# Shaping a minibinder for a glyoxalase-like protein

Our target is a glyoxalase-like domain-containing protein from Actinomycetes.

Here is its sequence: MAYDIHLVFDCRDVDKVSRFWLTALEGYNYPGSPPDQPAGSPPEGFDSWEAWADANGIPEDQRHTMRTIVDTQGNRPDIFFIAVPEGKVVKNRLHLDIKASKGLPADQVRARQDAEVERLVLAGAKVVARPAAGAVVMQDVEGNEFCIT

And here is the minibinder we start from: GDAEDAAENAAMDALPAEDARHQVMLIQAYALVALAQRGSKSPAMKRIASLLQELFRLLREQKGERPSPEIMDTAHELRSAVRRLR

Computed backbone of the complex, before any changes:
């Protein structure tokens, strides 16, 4: 049998990084959120994540050590965000590709890439390289590299 | 089984402090996902919720970098309880 996987980001600020990836990936949300709820929606039956945390006895000073986001359709891996004291020092040896233009005609690829780059820069990403053709290389809010393809 | 769990627990307890903390955090993350998705109504989920609350309480009171024996024991029980949800 094949093993399941999930992804883990080591973060200085799990809230900041997880919120960025909720924005970037679309179709992810907090665990337990009803299908088709906006990104950032709390688990079913709660008005906020804080209300859910209160109900589950999570002390306020322990609410910033980890976050999880899940694909709402169950097709993509869970993504964990774990607080660590160290910052990023060197380029990552693994990165994600966001396949923003998959299935588009060639003459629509650049426009789609440009739109997603703009959206993610507004969310706090940085552009590292933007060649005339091919993937746009970016960094998330903590400098983790990823590509828009 | 019990022998396999004991071996895993011993291996986890022998980790450097930073690695032990990382394992505890992963166990907490799995338990939180289970709670968010399943709620806390069933006996199995009530036990998971209780273990998780105890683990948070112990972590708030911890001093130093290495998780205490009580933290590690609670994490072992929590990991076992989450695994039984399969």
């Amino acid at each position: 049998m094949a093993y399941d996987i999930h992804l883990v980001f080591d973060c200085r600020d799990v809230d900041k990084v997880s919120r960025f990836w909720l924005t970037a990936l679309e179709g992810y949300n907090y665990p337990g959120s009803p299908p088709d709820q906006p990104a950032g929606s709390p688990p079913e039956g709660f008005d906020s994540w804080e209300a859910w945390a209160d109900a589950n006895g999570i002390p306020e000073d322990q609410r910033h050590t980890m976050r999880t986001i899940v694909d709402t359709q169950g097709n993509r891996p869970d993504i964990f965000f774990i607080a660590v004291p160290e910052g990023k020092v060197v380029k990552n040896r693994l990165h994600l590709d966001i396949k923003a233009s998959k299935g588009l005609p060639a003459d629509q690829v650049r426009a789609r890439q440009d739109a997603e780059v703009e959206r993610l820069v507004l969310a706090g990403a940085k552009v590292v390289a933007r060649p005339a053709a091919g993937a746009v290389v970016m960094q998330d809010v903590e400098g983790n590299e990823f590509c828009i393809t | 089984g019990d022998a396999e769990d004991a071996a895993e627990n011993a291996a986890m307890d022998a980790l450097p402090a930073e690695d032990a903390r990382h394992q505890v955090m992963l166990i907490q993350a799995y338990a939180l996902v289970a709670l968010a998705q399943r709620g806390s109504k069933s006996p199995a989920m009530k036990r998971i919720a209780s273990l998780l609350q105890e683990l948070f309480r112990l972590l708030r009171e911890q001093k130093g970098e290495r998780p205490s024996p009580e933290i590690m024991d609670t994490a072992h029980e929590l990991r076992s309880a989450v695994r039984r949800l399969r």

Every structure and every change in binding I describe is predicted, not measured.

## The contacts around target residues 55 to 62

We begin with A49Q, in the binder's third helix, where Ala49 has no stable contact with the target. Applied to this binder, it yields a far tighter predicted binder, which becomes the current lead. Gln49 hydrogen-bonds to the target's Asn56 and to the backbone of its Ala55. The longer, polar side chain probably bridges a gap that alanine cannot.

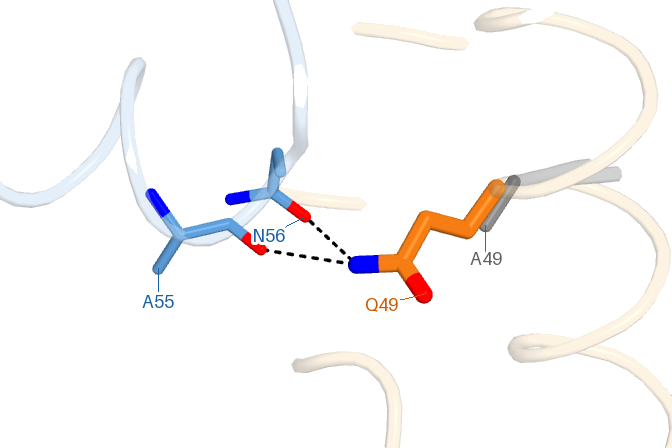
A49Q beside target Ala55 and Asn56, with the old side chain in gray, the new one in orange and target residues in blue. Only one of the repeated predictions is pictured each time, with dashes for its possible hydrogen bonds; the text counts only contacts that most of the models share.

Next comes Y30K+R60G. Binder Tyr30, in the second helix, hydrogen-bonds to target His6 and rests against Phe80. Binder Arg60 lies along target Pro59, Asp61 and Gln62, forming a salt bridge with the aspartate. What the pair produces is tighter predicted binding, so we carry both forward. Lys30 keeps only Phe80, Gly60 just grazes Gln62, and binder Leu35 now settles against target Trp52 and Asn56. These contacts don't readily explain the gain, and we cannot credit either mutation alone.

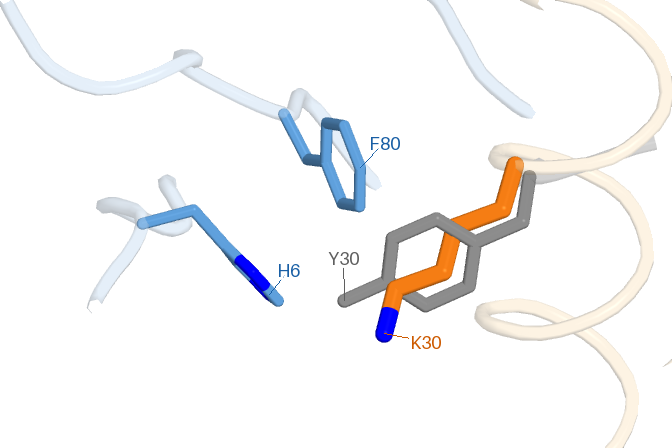
Y30K beside target His6 and Phe80.

Now take F56H. Binder Phe56 sits against target Ile58, Pro59 and Gln62. Carrying histidine there, the binder is essentially unchanged in predicted binding, and the current lead stays. His56 meets the same residues, so one flat ring seems able to stand in for another. Elsewhere, binder Gln28 gains a hydrogen bond to target Gln62 while some packing is lost.

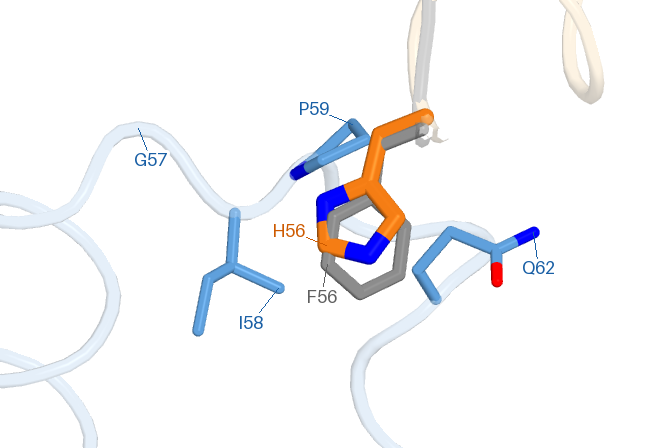
F56H among target Gly57, Ile58, Pro59 and Gln62.

## Along the binder's second helix

In H22R+A29G, binder His22 has no lasting partner, and Ala29 only brushes target Met66 and Thr68. This yields a binder expected to grip about as firmly as the current lead, and we keep neither mutation. Arg22 forms a salt bridge with target Asp10, Gly29 skims Met66 and Phe80, and binder Leu32 loses target Trp52. The gains and losses may simply cancel.

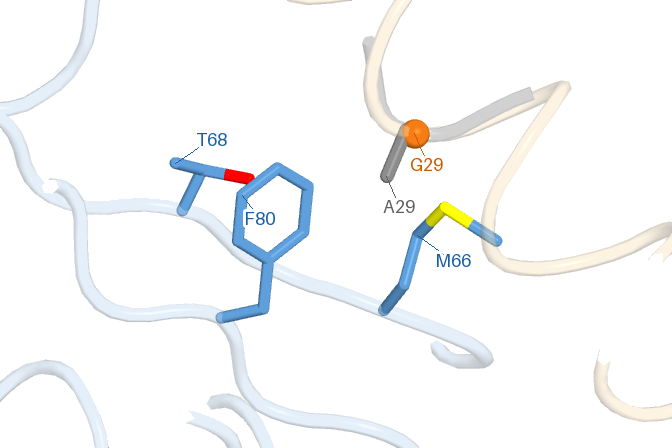
A29G near target Met66, Thr68 and Phe80.

The next round is M25L+L35H. Binder Met25 lies across target Thr65, Met66 and Ile82, while Leu35 leans on target Trp52 and Asn56. The predicted verdict on binding is much worse, so the pair is dropped. The binder can no longer be placed reliably on the target, leaving no new contacts to inspect. A polar histidine may be a poor substitute for leucine against Trp52, but this round cannot separate the mutations.

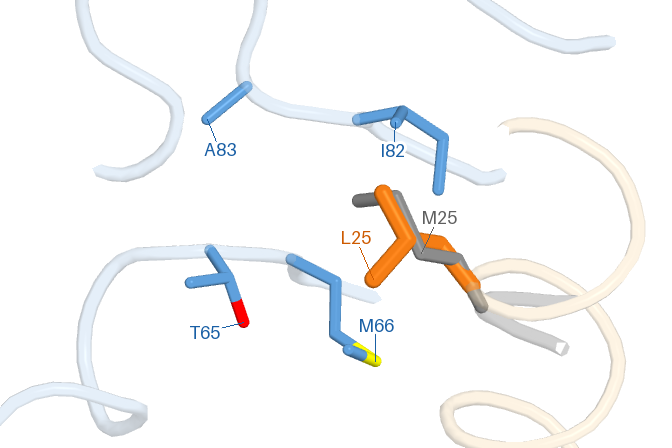
M25L with target Thr65, Met66, Ile82 and Ala83.

What about Q28Y? Binder Gln28 rests on target Met66. This variant is predicted to lower affinity, and we leave it behind. Tyr28 keeps Met66 and adds a hydrogen bond to target Thr65, but binder Met25 loses both those residues, and Lys30 loses target Phe80. The bulky ring appears to win its hydrogen bond at its neighbours' expense.

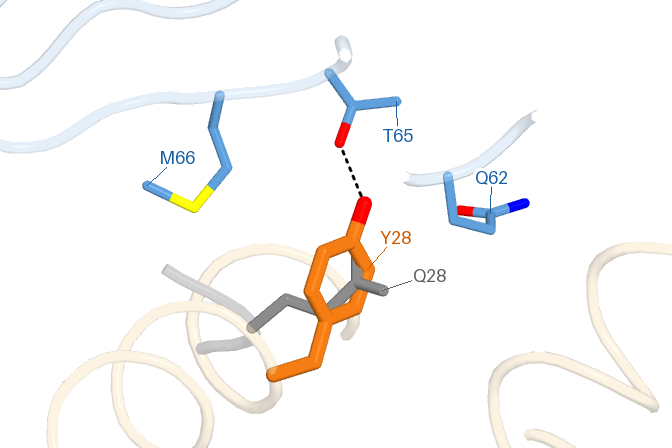
Q28Y beside target Gln62, Thr65 and Met66.

Further along the helix we have V33W, where binder Val33 nestles against target Pro31 and Thr68. The mutation yields a far looser predicted binder, and valine stays. Trp33 still touches Pro31, but trades Thr68 for target Val70 and Asp78, while binder Met25, Lys30 and Phe56 each give up an interaction. Losses so widespread suggest that the large indole shifts the way the whole binder sits.

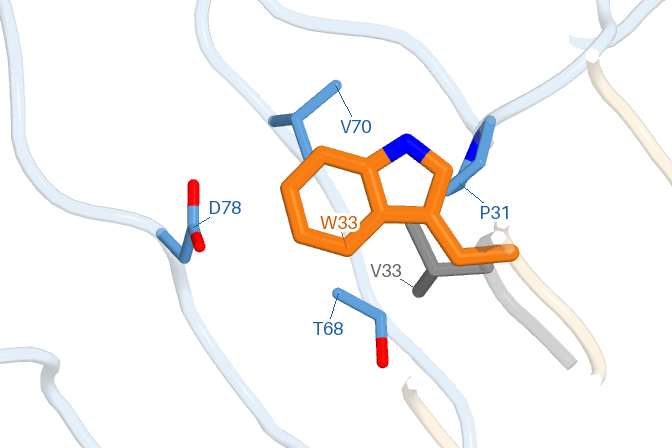
V33W with target Pro31, Thr68, Val70 and Asp78.

## The binder's interface glutamines

Consider Q53Y, in the third helix. Binder Gln53 hydrogen-bonds to the backbone of target Asn56 and lies against that residue and Gly57. What this produces is much weaker computed binding, so the current lead stands. Tyr53 retains only Gly57, and the backbone hydrogen bond between binder Phe56 and target Gln62 disappears too. Tyrosine can donate a hydrogen bond, but its rigid ring probably cannot put the donor where glutamine does.

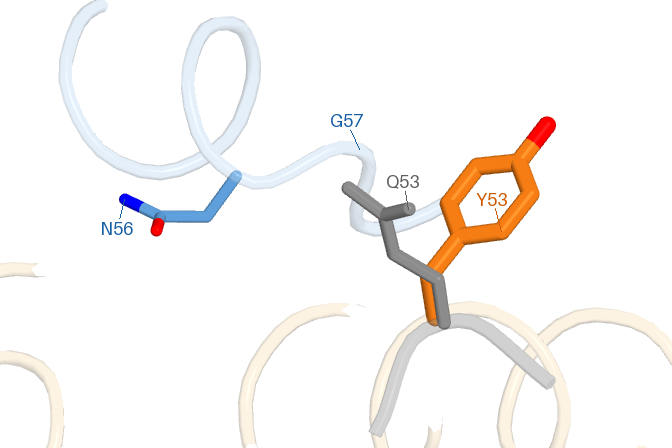
Q53Y beside target Asn56 and Gly57.

With Q28S we return to binder Gln28 and its contact with target Met66. Carrying serine, the binder is improved in predicted binding and becomes the current lead. Ser28 still touches Met66, and binder Ala29 and Phe56 now reach it as well, although Phe56 loses its backbone hydrogen bond to target Gln62. Set beside the tyrosine result, this suggests that a small residue here lets its neighbours close around the methionine.

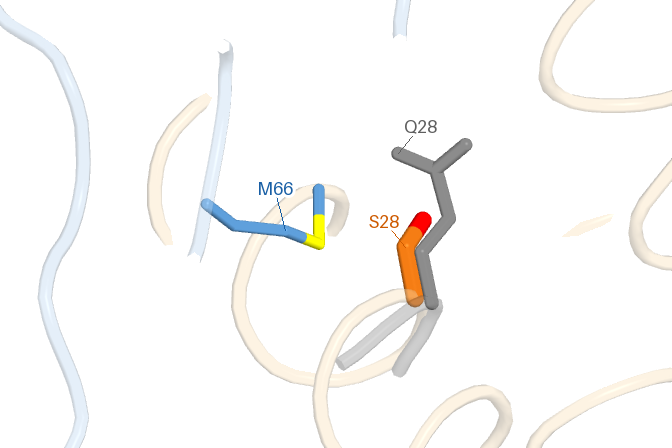
Q28S next to target Met66.

Now Q37Y+Q49D. Binder Gln37 lightly contacts target Pro31, Gly32 and Val70, and Gln49 hydrogen-bonds to target Asn56. The resulting binder is modelled to grip far less firmly than the current lead, and we discard it. No trustworthy bound arrangement emerges. Aspartate is shorter than glutamine, charged, and unable to donate a side-chain hydrogen bond, so it may break the link to Asn56, though the tyrosine could also contribute.

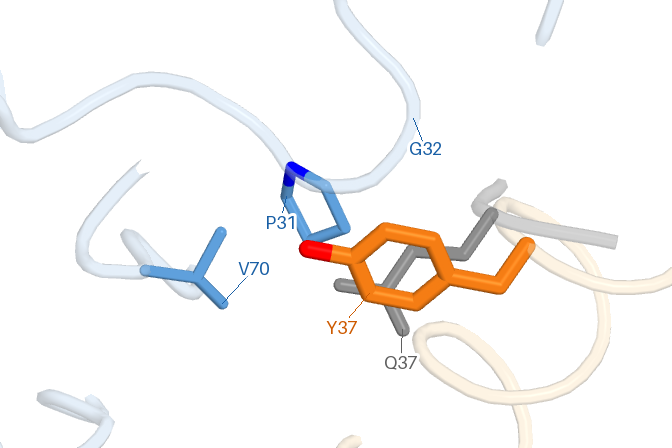
Q37Y with target Pro31, Gly32 and Val70.

## Facing the target's loops

For F56M, recall that binder Phe56 now contacts target Ile58, Pro59, Gln62 and Met66. The verdict is that predicted binding holds steady, and phenylalanine remains. Met56 reaches all the same partners, which suggests that a sizeable nonpolar side chain can fill this space without being aromatic.

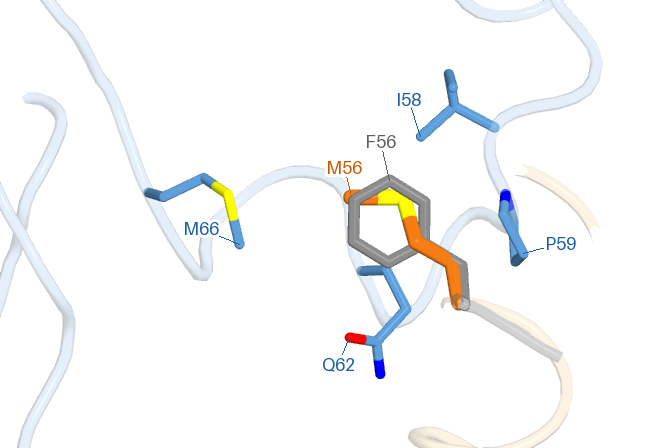
F56M among target Ile58, Pro59, Gln62 and Met66.

E18P takes us to the start of the second helix, where binder Glu18 sits near another negative charge, target Glu86. This variant is predicted to preserve affinity, and we do not adopt it. Pro18 removes the like-charge pairing and makes no persistent contact of its own. Perhaps the repulsion is too weak, or too well screened by water, to matter.

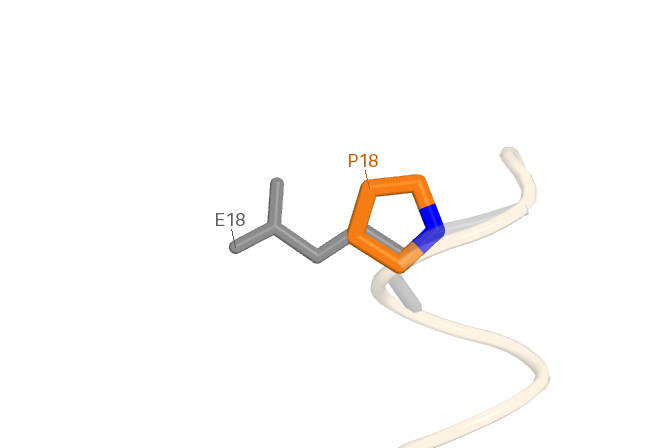
E18P, with no target residue close enough to be drawn.

Then we have Q37F, at the binder glutamine that grazes target Pro31, Gly32 and Val70. It yields a binder predicted to be equivalent to the current lead, which we retain. Phe37 lies more fully against those residues, to no evident benefit. Since a ring is tolerated here, Q49D becomes the likelier cause of the loss with Q37Y+Q49D, although tyrosine's hydroxyl could still matter.

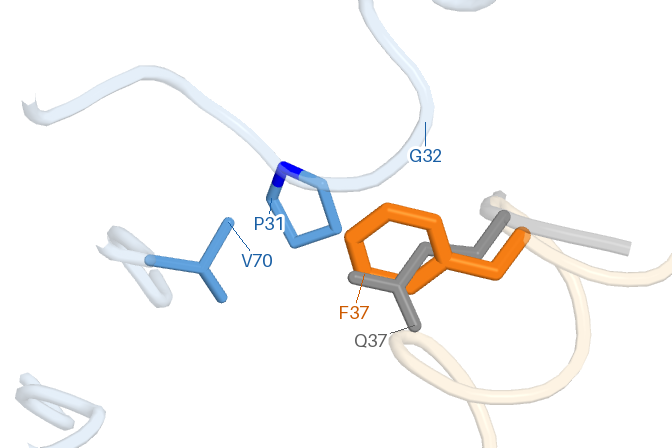
Q37F beside target Pro31, Gly32 and Val70.

F56N brings us back to the binder ring set among target Ile58, Pro59, Gln62 and Met66. What it produces is far weaker predicted binding, so we set it aside. The binder finds no dependable placement. Phenylalanine, histidine and methionine all serve here, so asparagine is probably too small and too polar to cover this largely nonpolar patch.

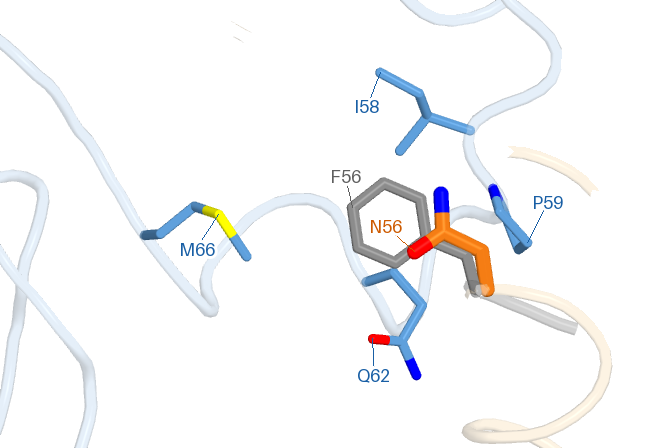
F56N with target Ile58, Pro59, Gln62 and Met66.

## Around the target's Met66 and Phe80

In A29L+L59F, binder Ala29 sits against target Met66 and Phe80, and Leu59 only just reaches target Gln62. Carrying both mutations, the binder is severely impaired in predicted binding, and neither is kept. Leu29 adds target Arg67 and Ile82 to its partners, and Phe59 presses on Gln62, so lost contacts don't explain the result. Leucine may be crowded against the target's strands, but we cannot rule out the phenylalanine.

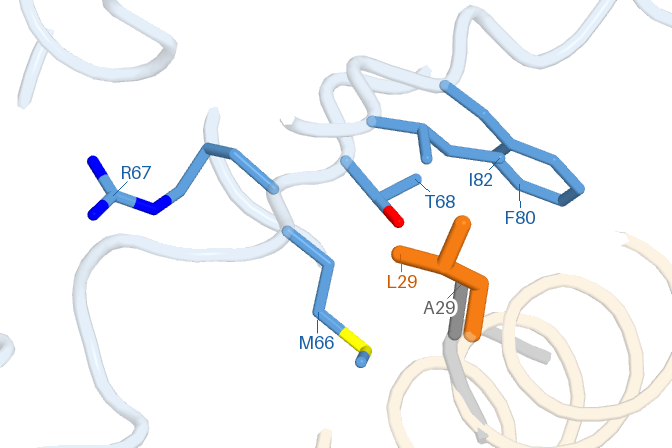
A29L among target Met66, Arg67, Thr68, Phe80 and Ile82.

Another round combines M25L+L26Y. Binder Met25 covers target Thr65, Met66 and Ile82, and Leu26 meets target Phe80 and Ile82. This binder is expected to grip about as firmly as the current lead, which stays. Leu25 keeps methionine's partners. Tyr26 holds Phe80 and hydrogen-bonds to target His6, while binder His22 picks up the Ile82 contact it leaves. With Leu25 tolerated in this setting, suspicion for the M25L+L35H loss shifts toward the histidine.

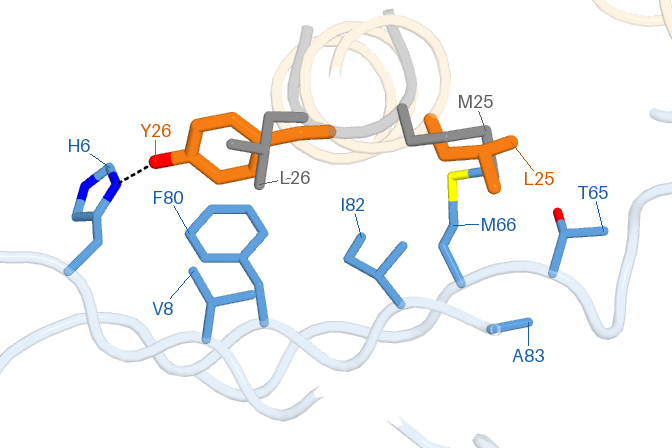
M25L+L26Y with target residues including His6, Thr65, Met66, Phe80 and Ile82.

Now consider L32M, where binder Leu32 touches target Trp52 and Met66. The computed verdict is steady binding, so we stay with leucine. Met32 keeps Trp52 and exchanges Met66 for target Ile58, apparently an even trade between nonpolar contacts.

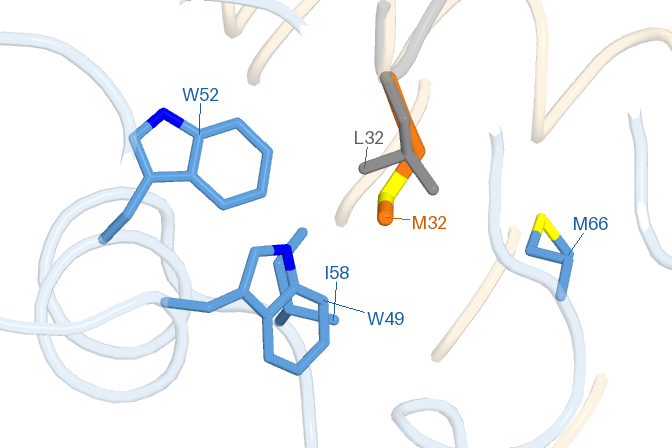
L32M among target Trp49, Trp52, Ile58 and Met66.

## The interface as a whole

The best design in this series carries Q28S+Y30K+A49Q+R60G and is predicted to bind far more tightly than the starting one.

Here is its sequence: GDAEDAAENAAMDALPAEDARHQVMLISAKALVALAQRGSKSPAMKRIQSLLQELFRLLGEQKGERPSPEIMDTAHELRSAVRRLR

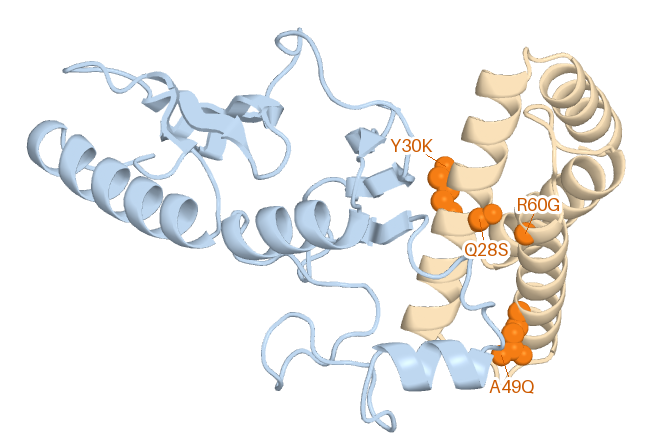
The whole final complex, with the target in pale blue, the binder in pale orange and the side chains that differ from the start as orange spheres.

So what does this target want? The predictions favor a nonpolar face on the binder's second helix. Met25, Leu26 and Ala29 cover the target's Met66, Phe80 and Ile82, while binder Leu32, Val33, Leu35 and Ala36 extend that face to target Trp52 and Pro31. Binder position 28 does best with something small, such as serine.

On the third helix, they favor glutamines at 49 and 53 for hydrogen bonds to target Asn56, and a substantial side chain at binder position 56, whether phenylalanine, methionine or histidine. Binder Lys30 and Gly60 are favored as a pair, with their separate roles unknown.

They argue against bulky rings at binder positions 28, 33 and 53, and against asparagine at 56. Less certainly, because each comes with a second mutation, they warn against leucine at 29, histidine at 35 and aspartate at 49. Above all, they favor side chains that fit without disturbing their neighbours' contacts.